# Seventeen Stops on a Nanobody: Reading a Dehydratase Interface

The target is a bacterial dehydratase, and the binder is a nanobody, a single antibody domain that reaches its target mostly through three loops, CDR1, CDR2 and CDR3. Everything here, from the poses to the verdicts on binding, is a structure model's reasonable guess; nothing has been measured.

Target sequence: MTSDAMTVARLKSEAKLRARGHRFEDFEAGQSYTHHWGRTVTTADNTLFCVLTLHYNPQYTNAALATAQGHPDTPVNPLLVFNTVFGLSVEDLSEGGGPFLGVDELAYLKPVYPGDTLYASSVVVSARPATNRAGYGIVTWHTRGTNQHGEAVITFKRSNLVRTRNQ

Starting design: QVQLVESGGGLVQAGGSLRLSCAASGFSISIEYMRWYRQAPGKEREWVAAINSDSSRIYYADSVKGRFTISRDNAKNTVYLQMNSLKPEDTAVYYCNVDAWGADTPVKEYWGQGTQVTVSA

Co-folded model of the target and the binder:
């Protein structure tokens, strides 16, 4: 029984509500997030990213070269891995707005190949009021990207200004 | 000191079942992706199963789908692998594995010492 089990009423009752746009006061050191989206990275994504960013290293687009270098396929550009994992975290961490301040401790732990699916999780490192930016705090998160086998592939810390609720 | 200790291995006839446990100490598994791997003699280690922190994402290698079930008990800091309908090709040392991390703790990979599973024809 496929289509009849998915009436509008059933869809509404089974839908999961998620909080929209966290504010500075919602973040507390040690708090963790499992970001609910995942993204399979394809060869087309990798090639497009490399062309658009002028990243002409052939190991990302020449499978014969990548194989000669010991890879099973062209590896996904590490910067594409970073941007994908970063993007997976945005809804929970920085959707509410505020400038991105920077990234620290970026490390690539395992190669990613086309066909791999990336997921992300984060832990709050610190949250403190911004001294020169009324209406904002500074939040730092430690984010880990994992593949479909649960293996860590990338880790980084990032900081944003995050809007407060009480302005 | 972070430690992973597997148990529950043994000798079993084909078609039988075993339940493996992986007890973690020195860290909490509550935020961790926990994984099982296995290595047969003369072969490369292969991934078997993974479970995320709240059991909302569970994955299996194709060779074990439908026969193996990974689960976790965060209160006991323990991960399990229920292995049913065992086949001789499931014979291997089974390892528990984690990339442990925290707010100010760098990601670091840990392995247990393994538990032997032997499936006789």
């Amino acid at each position: 029984m496929t289509s009849d089990a998915m009436t509008v009423a059933r869809l509404k009752s089974e839908a999961k509500l998620r909080a929209r746009g966290h504010r500075f006061e919602d973040f507390e050191a040690g708090q963790s997030y499992t970001h609910h989206w995942g993204r399979t990275v394809t060869t087309a994504d990798n090639t497009l990213f490399c062309v658009l960013t002028l990243h002409y290293n052939p190991q990302y687009t020449n499978a014969a070269l990548a194989t000669a270098q010991g890879h099973p396929d062209t590896p996904v550009n590490p910067l594409l891995v970073f941007n994908t994992v970063f993007g997976l975290s945005v809804e929970d961490l920085s959707e509410g707005g505020g400038p991105f301040l920077g990234v620290d401790e970026l490390a690539y732990l395992k190669p990613v190949y086309p066909g791999d699916t990336l997921y992300a999780s984060s832990v709050v490192v610190s949250a403190r009021p911004a001294t020169n930016r009324a209406g904002y705090g500074i939040v730092t998160w430690h984010t880990r990207g994992t593949n479909q086998h649960g293996e860590a592939v990338i880790t980084f810390k990032r900081s944003n200004l995050v809007r407060t609720r009480n302005q | 000191q972070v430690q992973l200790v597997e148990s529950g291995g043994g000798l079993v006839q084909a078609g039988g079942s075993l339940r493996l446990s992986c007890a973690a100490s020195g860290f909490s598994i509550s935020i961790e992706y926990m994984r099982w791997y296995r290595q047969a003699p003369g072969k490369e280690r292969e991934w078997v199963a993974a479970i995320n922190s709240d059991s909302s994402r569970i994955y299996y290698a194709d060779s074990v789908k439908g026969r193996f079930t990974i689960s976790r008990d965060n209160a006991k800091n323990t991960v399990y692998l229920q292995m049913n309908s065992l086949k001789p090709e499931d014979t291997a040392v089974y390892y528990c594995n984690v990339d442990a991390w925290g707010a100010d703790t760098p990601v670091k990979e840990y392995w247990g010492q393994g538990t032997q599973v032997t499936v006789s024809a």

Residues are numbered straight along each chain, not by an antibody scheme.

In the starting pose, the nanobody sits across target strands that include Ser121 to Val125 and His142 to Thr146, and over the loop from His149 to Ala152. CDR3 supplies much of the contact. Its Trp101 lies over Ser121, Ser122, Val123, His142, Thr143 and Arg144, Ala103 packs against Val125, Val107 touches Leu109, Arg144 and Thr155, and Asp104 forms a salt bridge with Lys157. Asp99 hydrogen-bonds near Arg144 and Ala152.

From CDR1, Glu32 pairs with Arg144, Tyr33 packs on Thr146 and Gly150, and Arg35 reaches the Gly150 backbone. CDR2 adds Arg57 and Tyr59, both near target Tyr119. Two framework residues, Tyr37 and Trp47, hydrogen-bond to Glu151 and to the backbone of His149.

Each variant below is built on the running best, which at first is the starting design.

## 1. S28T

Applied to the running best, S28T is predicted to favor binding by a clear margin, and it is carried forward. Residue 28 is in CDR1 and has no steady target contact as either serine or threonine. The changes are elsewhere: Glu32 gains a hydrogen bond to Ser121, and Asp99 forms a salt bridge with Arg144 while giving up its contacts with Ala152 and its backbone hydrogen bond to Arg144. The substitution adds only a methyl group, and these mixed, distant shifts don't really explain the gain.

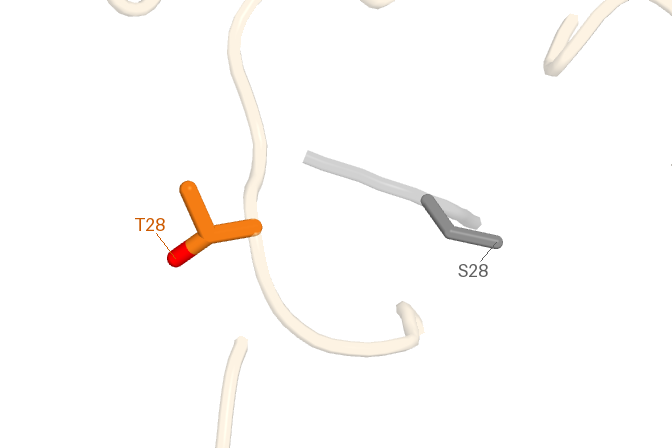
Close-up of S28T, the old binder laid onto the new pose, with the old side chain gray and the new one orange; target residues would be blue, but none is close enough to be drawn. Each close-up shows one of several predicted models, with close polar atoms joined by dashes; the discussion ignores those that don't recur across predictions.

## 2. Y33R with D99G

For Y33R and D99G together, the predicted direction of binding to the target is downward, and steeply so. The running best keeps its Tyr33, which packs on Thr146 and Gly150, and its Asp99, which is paired with Arg144. The model can't place either replacement with confidence. Glycine has no side chain to form the salt bridge, and arginine brings positive charge near the target's own Arg144, so both changes could plausibly hurt. This variant alone can't divide the blame.

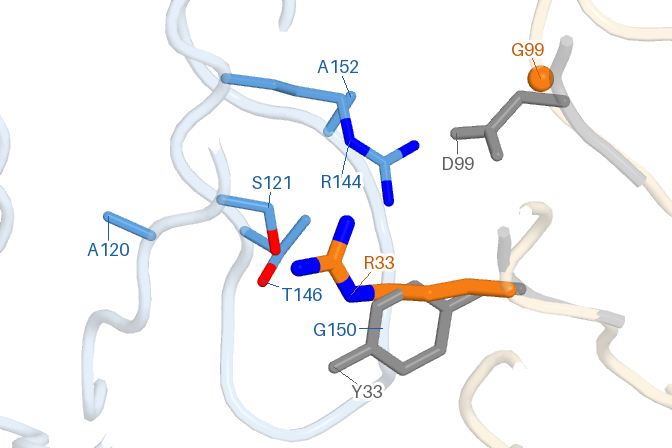
Close-up of Y33R and D99G, the variant laid onto the earlier design's pose, with target residues Ala120, Ser121, Arg144, Thr146, Gly150 and Ala152.

## 3. A103T

What A103T does, basically, is reduce predicted binding, and by a lot. It is not kept. Ala103, in CDR3, packs its small side chain against Val125 on a target strand. The threonine has no reliable position in the model. It is bulkier and more polar than alanine, and a likely reading is that this spot beside a valine has little use for either property.

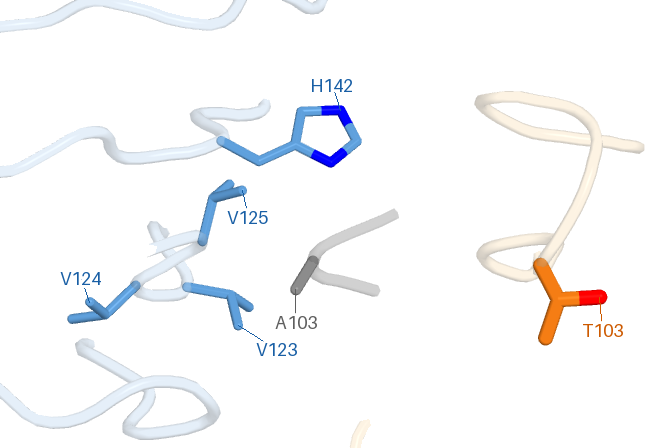
Close-up of A103T, the variant laid onto the earlier design's pose, with target residues Val123, Val124, Val125 and His142.

## 4. A50G

A50G seems to diminish affinity, with a large predicted loss, so alanine stays. Ala50, in CDR2, only brushes His149 and Gly150, and glycine loses even that. Elsewhere, Asp99 regains its hydrogen bonds to Arg144 and the Ala152 backbone but loses its salt bridge, while Glu32 lets go of Ser121 and Tyr59 of Gln148. Glycine also makes a backbone more flexible, which may matter here, since the contacts alone don't account for so large a drop.

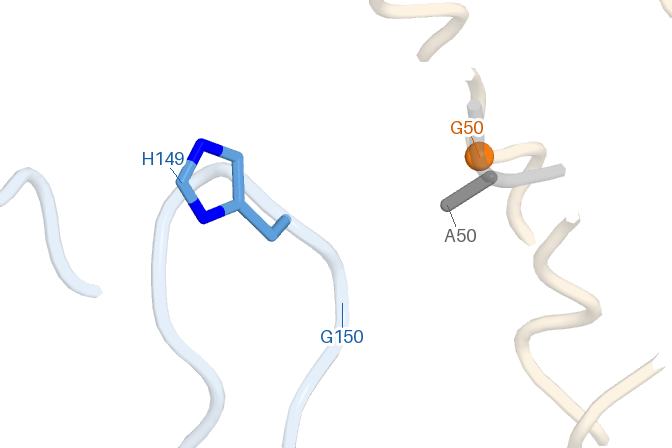
Close-up of A50G, with target residues His149 and Gly150.

## 5. Y59D

Once the Y59D variant is considered, binding is expected to increase clearly relative to the running best, which it replaces. Tyr59, in CDR2, packs on Tyr119 and Gln148; the shorter, charged aspartate barely reaches Gln148.

Other contacts rearrange. Ser53 gains a hydrogen bond to Thr34, and Asp99 again hydrogen-bonds to Arg144 and to the backbone of Ala152. In exchange, Asp99 loses its salt bridge, Glu32 its bond to Ser121, and Arg57 its bond to the His35 backbone. The new hydrogen bonds may help, but the tally is too even to settle why.

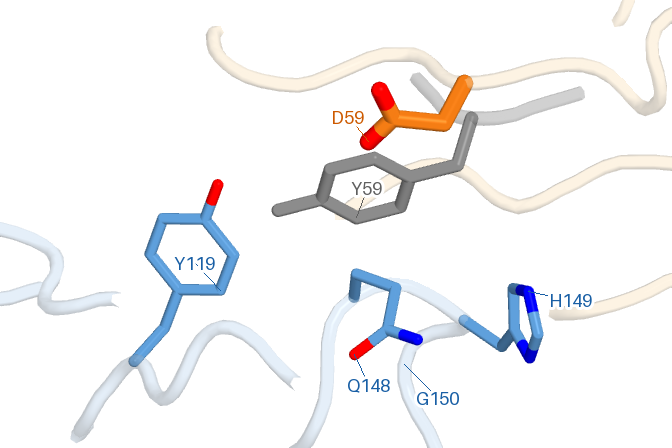
Close-up of Y59D, with target residues Tyr119, Gln148, His149 and Gly150.

## 6. R35H

Applied to the running best, R35H strongly disfavors binding, according to the model, and it is dropped. In CDR1, Arg35 uses its side chain to hydrogen-bond to the backbone of Gly150 and packs on Gly150 and Glu151. Histidine has no dependable placement here. It is shorter and usually carries little positive charge, so it is probably a poor stand-in for arginine beside an acidic residue.

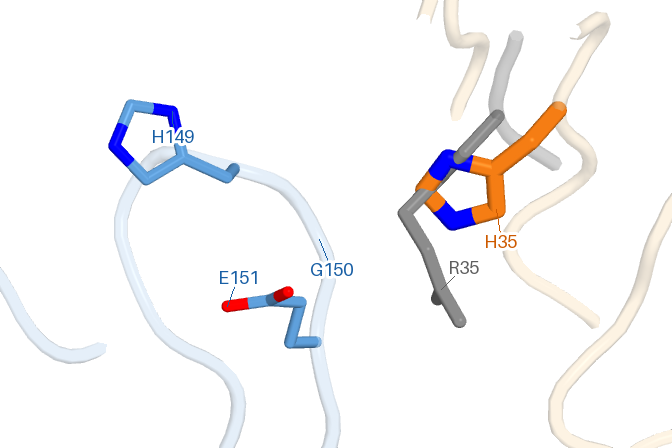
Close-up of R35H, with target residues His149, Gly150 and Glu151.

## 7. I31T with Y33L

Take I31T and Y33L as a pair, and the predicted direction for binding is sharply downward. The running best is unchanged. Ile31 makes light contact with Ser32, Val123 and Arg144, while its neighbor Tyr33 packs on Thr146 and Gly150. Neither new side chain settles into a trustworthy position. The pair gives up greasy surface at one site and an aromatic ring at the other, and either loss might contribute.

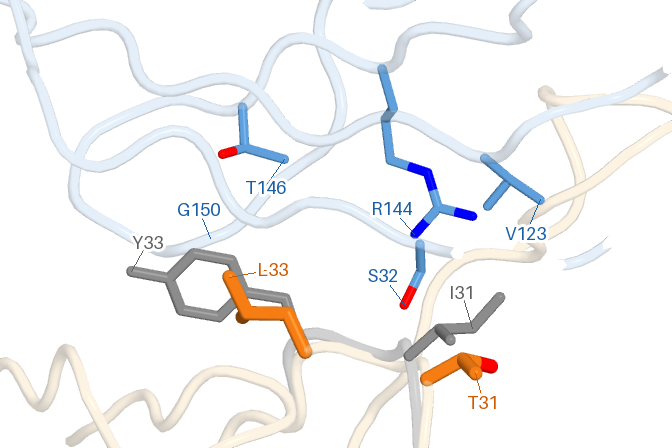
Close-up of I31T and Y33L, with target residues Ser32, Val123, Arg144, Thr146 and Gly150.

## 8. Y33L

What Y33L does on its own, basically, is reduce predicted binding, clearly but less severely than the pair just described. Tyrosine remains. Leucine still packs on Gly150 but loses Thr146, which suggests that a greasy side chain without the ring does only part of the job. The deeper fall of the pair hints that Ile31 matters too.

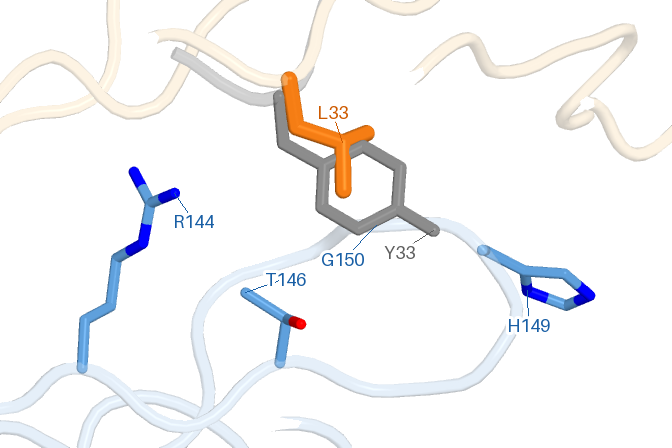
Close-up of Y33L, with target residues Arg144, Thr146, His149 and Gly150.

## 9. Y33L with A100V

Y33L combined with A100V seems to diminish affinity, a clear predicted loss, and neither substitution is kept. This time Leu33 packs on both Thr146 and Gly150, just as tyrosine does. Residue 100, in CDR3, has no steady target contact before or after. Nearby, though, Ala103 loses its backbone hydrogen bond to His142, and Val107 its packing on Arg144. Those losses fit the result, but the effect of A100V can't be read from this pair.

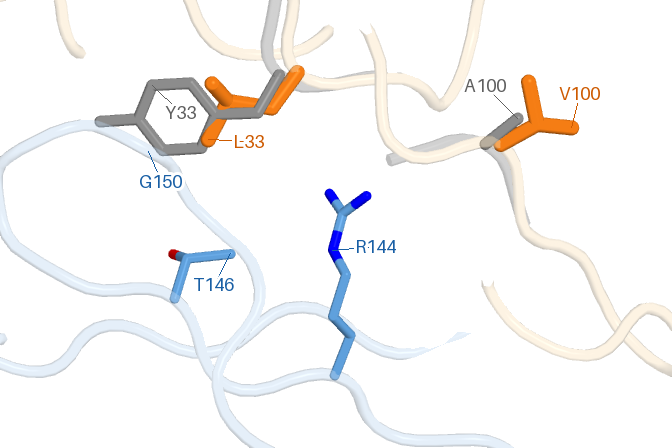
Close-up of Y33L and A100V, with target residues Arg144, Thr146 and Gly150.

## 10. Y33S

With the Y33S variant, binding is expected to decrease greatly relative to the running best, which stands. Serine only grazes Gly150, and the packing on Thr146 is gone. The likely reason is size: serine is too small to cover the surface that tyrosine covers.

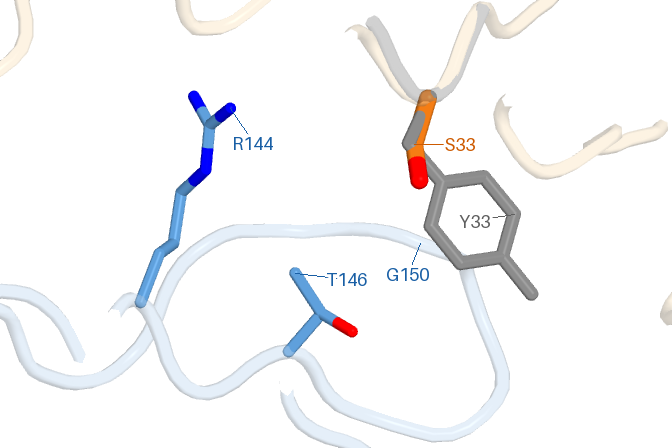
Close-up of Y33S, with target residues Arg144, Thr146 and Gly150.

## 11. Y33R

Applied to the running best, Y33R by itself is predicted to disfavor binding heavily, and tyrosine holds its place. As in the earlier pairing with D99G, the arginine has no position the model trusts. Arginine at 33 is therefore enough for a large predicted loss, while the share due to D99G remains unknown. Positive charge near the target's Arg144 is a plausible cause.

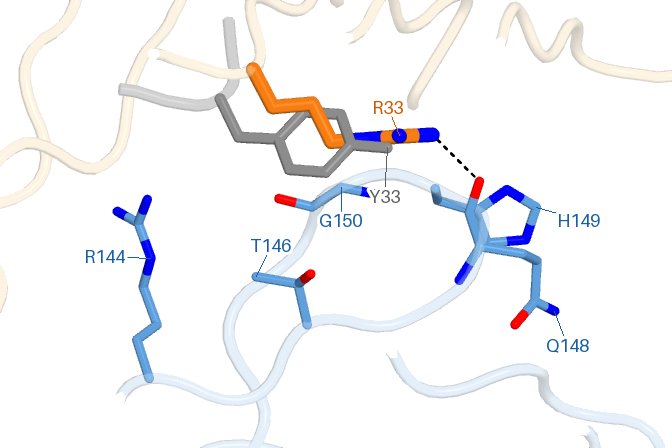
Close-up of Y33R, with target residues Arg144, Thr146, Gln148, His149 and Gly150.

## 12. A103E

For A103E, the predicted direction of binding is downward by a large margin, and alanine is retained. Ala103 packs on Val125 and hydrogen-bonds to His142 through its backbone; Glu103 keeps no steady contact. The disturbance spreads, as Trp101 loses Ser121 and Ser122 and Gly102 loses its backbone bond to His142, with only new packing of Ile31 on Ser32 in return. A long, charged side chain probably sits badly against valine.

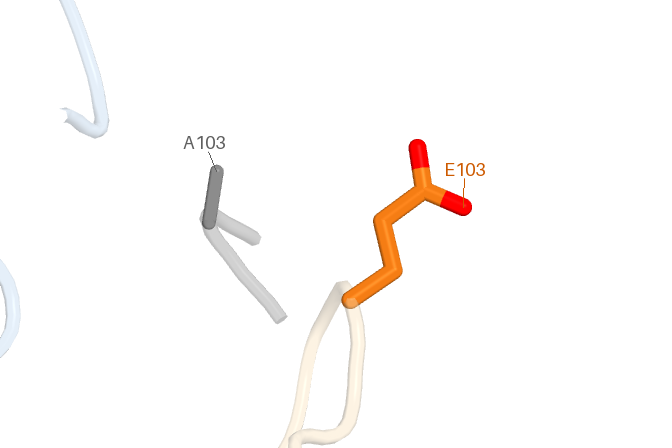
Close-up of A103E, the old binder laid onto the new pose, with no target residue close enough to be drawn.

## 13. A103F

What A103F does, basically, is cut predicted binding substantially, so the running best is untouched. Unlike glutamate, phenylalanine does pack, on Val123 as well as Val125. But residue 103 loses its backbone hydrogen bond to His142, and Val107 loses Arg144. Greasy character alone evidently isn't enough in the model; the ring may simply be too large.

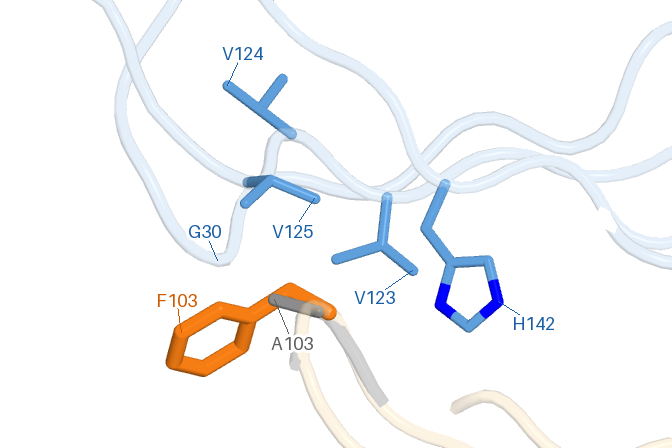
Close-up of A103F, with target residues Gly30, Val123, Val124, Val125 and His142.

## 14. R57F

R57F seems to diminish affinity, again with a large predicted loss, and it goes no further. In the running best, Arg57 of CDR2 packs on Tyr119. Phenylalanine could in principle meet that ring with its own, yet the model finds it no convincing position. It lacks arginine's charge and hydrogen-bonding ability, which may be what this spot rewards.

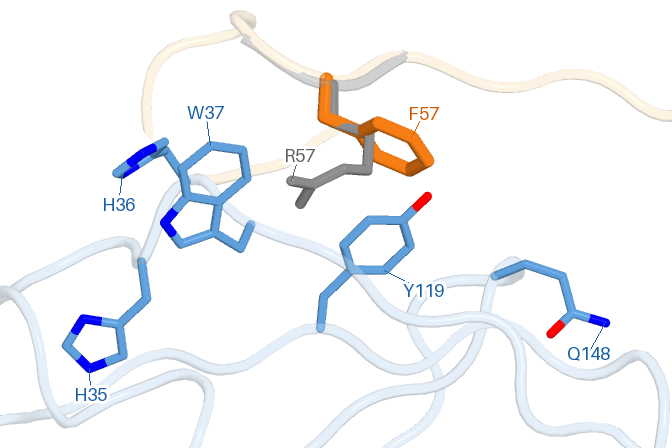
Close-up of R57F, the variant laid onto the earlier design's pose, with target residues His35, His36, Trp37, Tyr119 and Gln148.

## 15. T105V

For the T105V variant, binding is expected to decrease clearly relative to the running best, and threonine stays. Thr105, in CDR3, only skims His142, and valine has no steady contact at all. The two are similar in size, so the missing hydroxyl is the obvious difference, but so light a contact explains little.

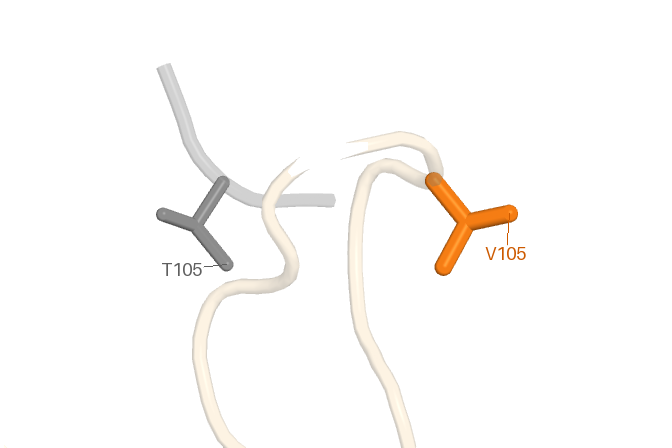
Close-up of T105V, the old binder laid onto the new pose, with no target residue close enough to be drawn.

## 16. E32Q with A100V

Applied to the running best, E32Q and A100V together are predicted to favor binding clearly, and both are carried forward. Glutamine has no charge, so the salt bridge between Glu32 and Arg144 shrinks to a light touch. Residue 100 still makes no steady contact.

Tyr33 now packs on Arg144, which may offset part of that loss. Against it, Asp99 and Ala103 each lose a backbone hydrogen bond, and Val107 loses Arg144. The contacts don't explain the gain, and neither substitution can claim it alone.

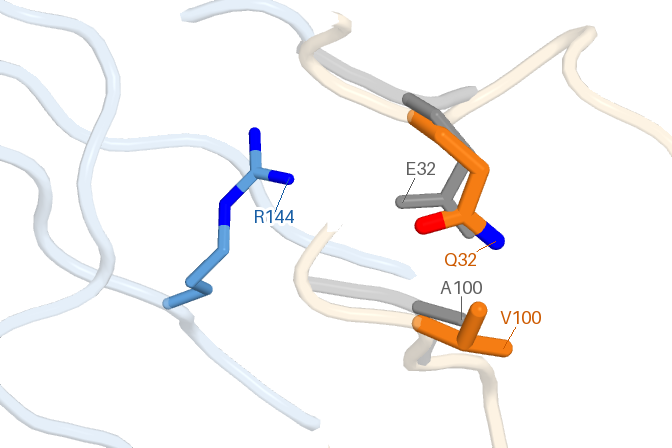
Close-up of E32Q and A100V, with target residue Arg144.

## 17. V107Q

For V107Q, the predicted direction of binding is steeply downward, and valine is kept. Val107, in CDR3, packs on Leu109 and Thr155. Glutamine holds on to Leu109 and touches Ala152 but loses Thr155, and Tyr33 drops its packing on Arg144. A backbone hydrogen bond from Asp99 to Arg144 returns without rescuing the result. A polar side chain is probably a weaker partner for Leu109.

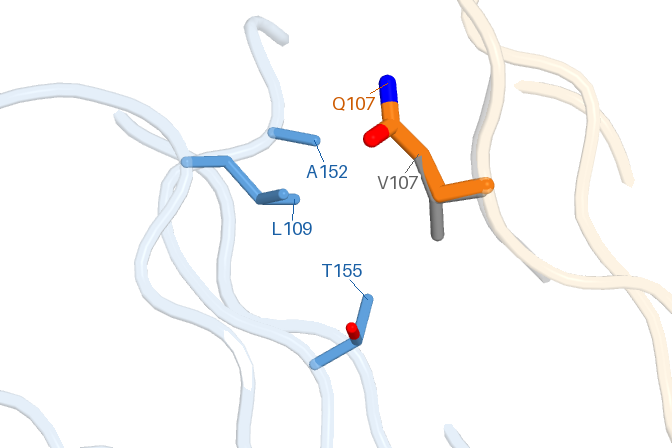
Close-up of V107Q, with target residues Leu109, Ala152 and Thr155.

## The design that comes out on top

The overall best carries S28T, E32Q, Y59D and A100V, and its predicted binding is far better than that of the starting design.

Final design: QVQLVESGGGLVQAGGSLRLSCAASGFTISIQYMRWYRQAPGKEREWVAAINSDSSRIDYADSVKGRFTISRDNAKNTVYLQMNSLKPEDTAVYYCNVDVWGADTPVKEYWGQGTQVTVSA

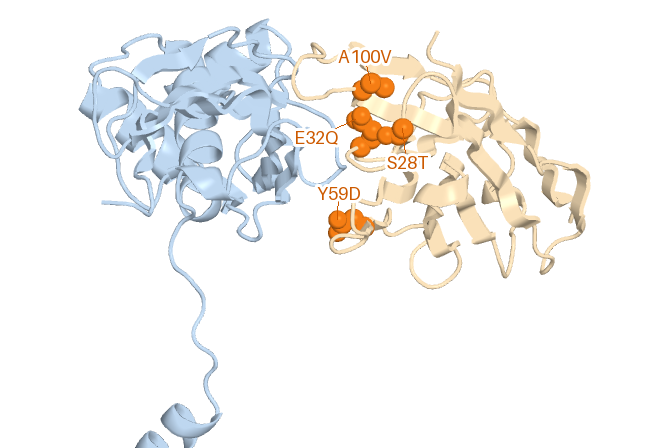
The whole final complex, with the target pale blue, the binder pale orange and the side chains that differ from the start shown as orange spheres.

## What this target wants from a binder

The predictions favor an aromatic side chain at position 33, where tyrosine covers Thr146 and Gly150 and finally Arg144 as well. Leucine is a partial substitute, while serine and arginine cost far more. Arginine is favored at 35, beside Gly150 and Glu151, and at 57, beside Tyr119, though each was tested against only one alternative.

In CDR3, position 103 calls for a small side chain next to Val125: threonine, glutamate and phenylalanine all fare much worse. Position 107 favors greasy valine over polar glutamine against Leu109. Alanine at 50 and threonine at 105 also look worth keeping, though their light contacts don't say why. Trp101 and Asp104 hold broad packing and a salt bridge with Lys157 in the final pose, but neither was ever varied.

Other positions tolerate change. Tyr59 can become aspartate despite losing its packing, and threonine is favored at 28 without touching the target. Glutamine at 32 and valine at 100 are favored only as a pair, so their separate merits stay open, as do the separate costs of I31T and D99G. What the predictions advise against is bulk or charge at 103, positive charge at 33, and trading away the arginines at 35 and 57.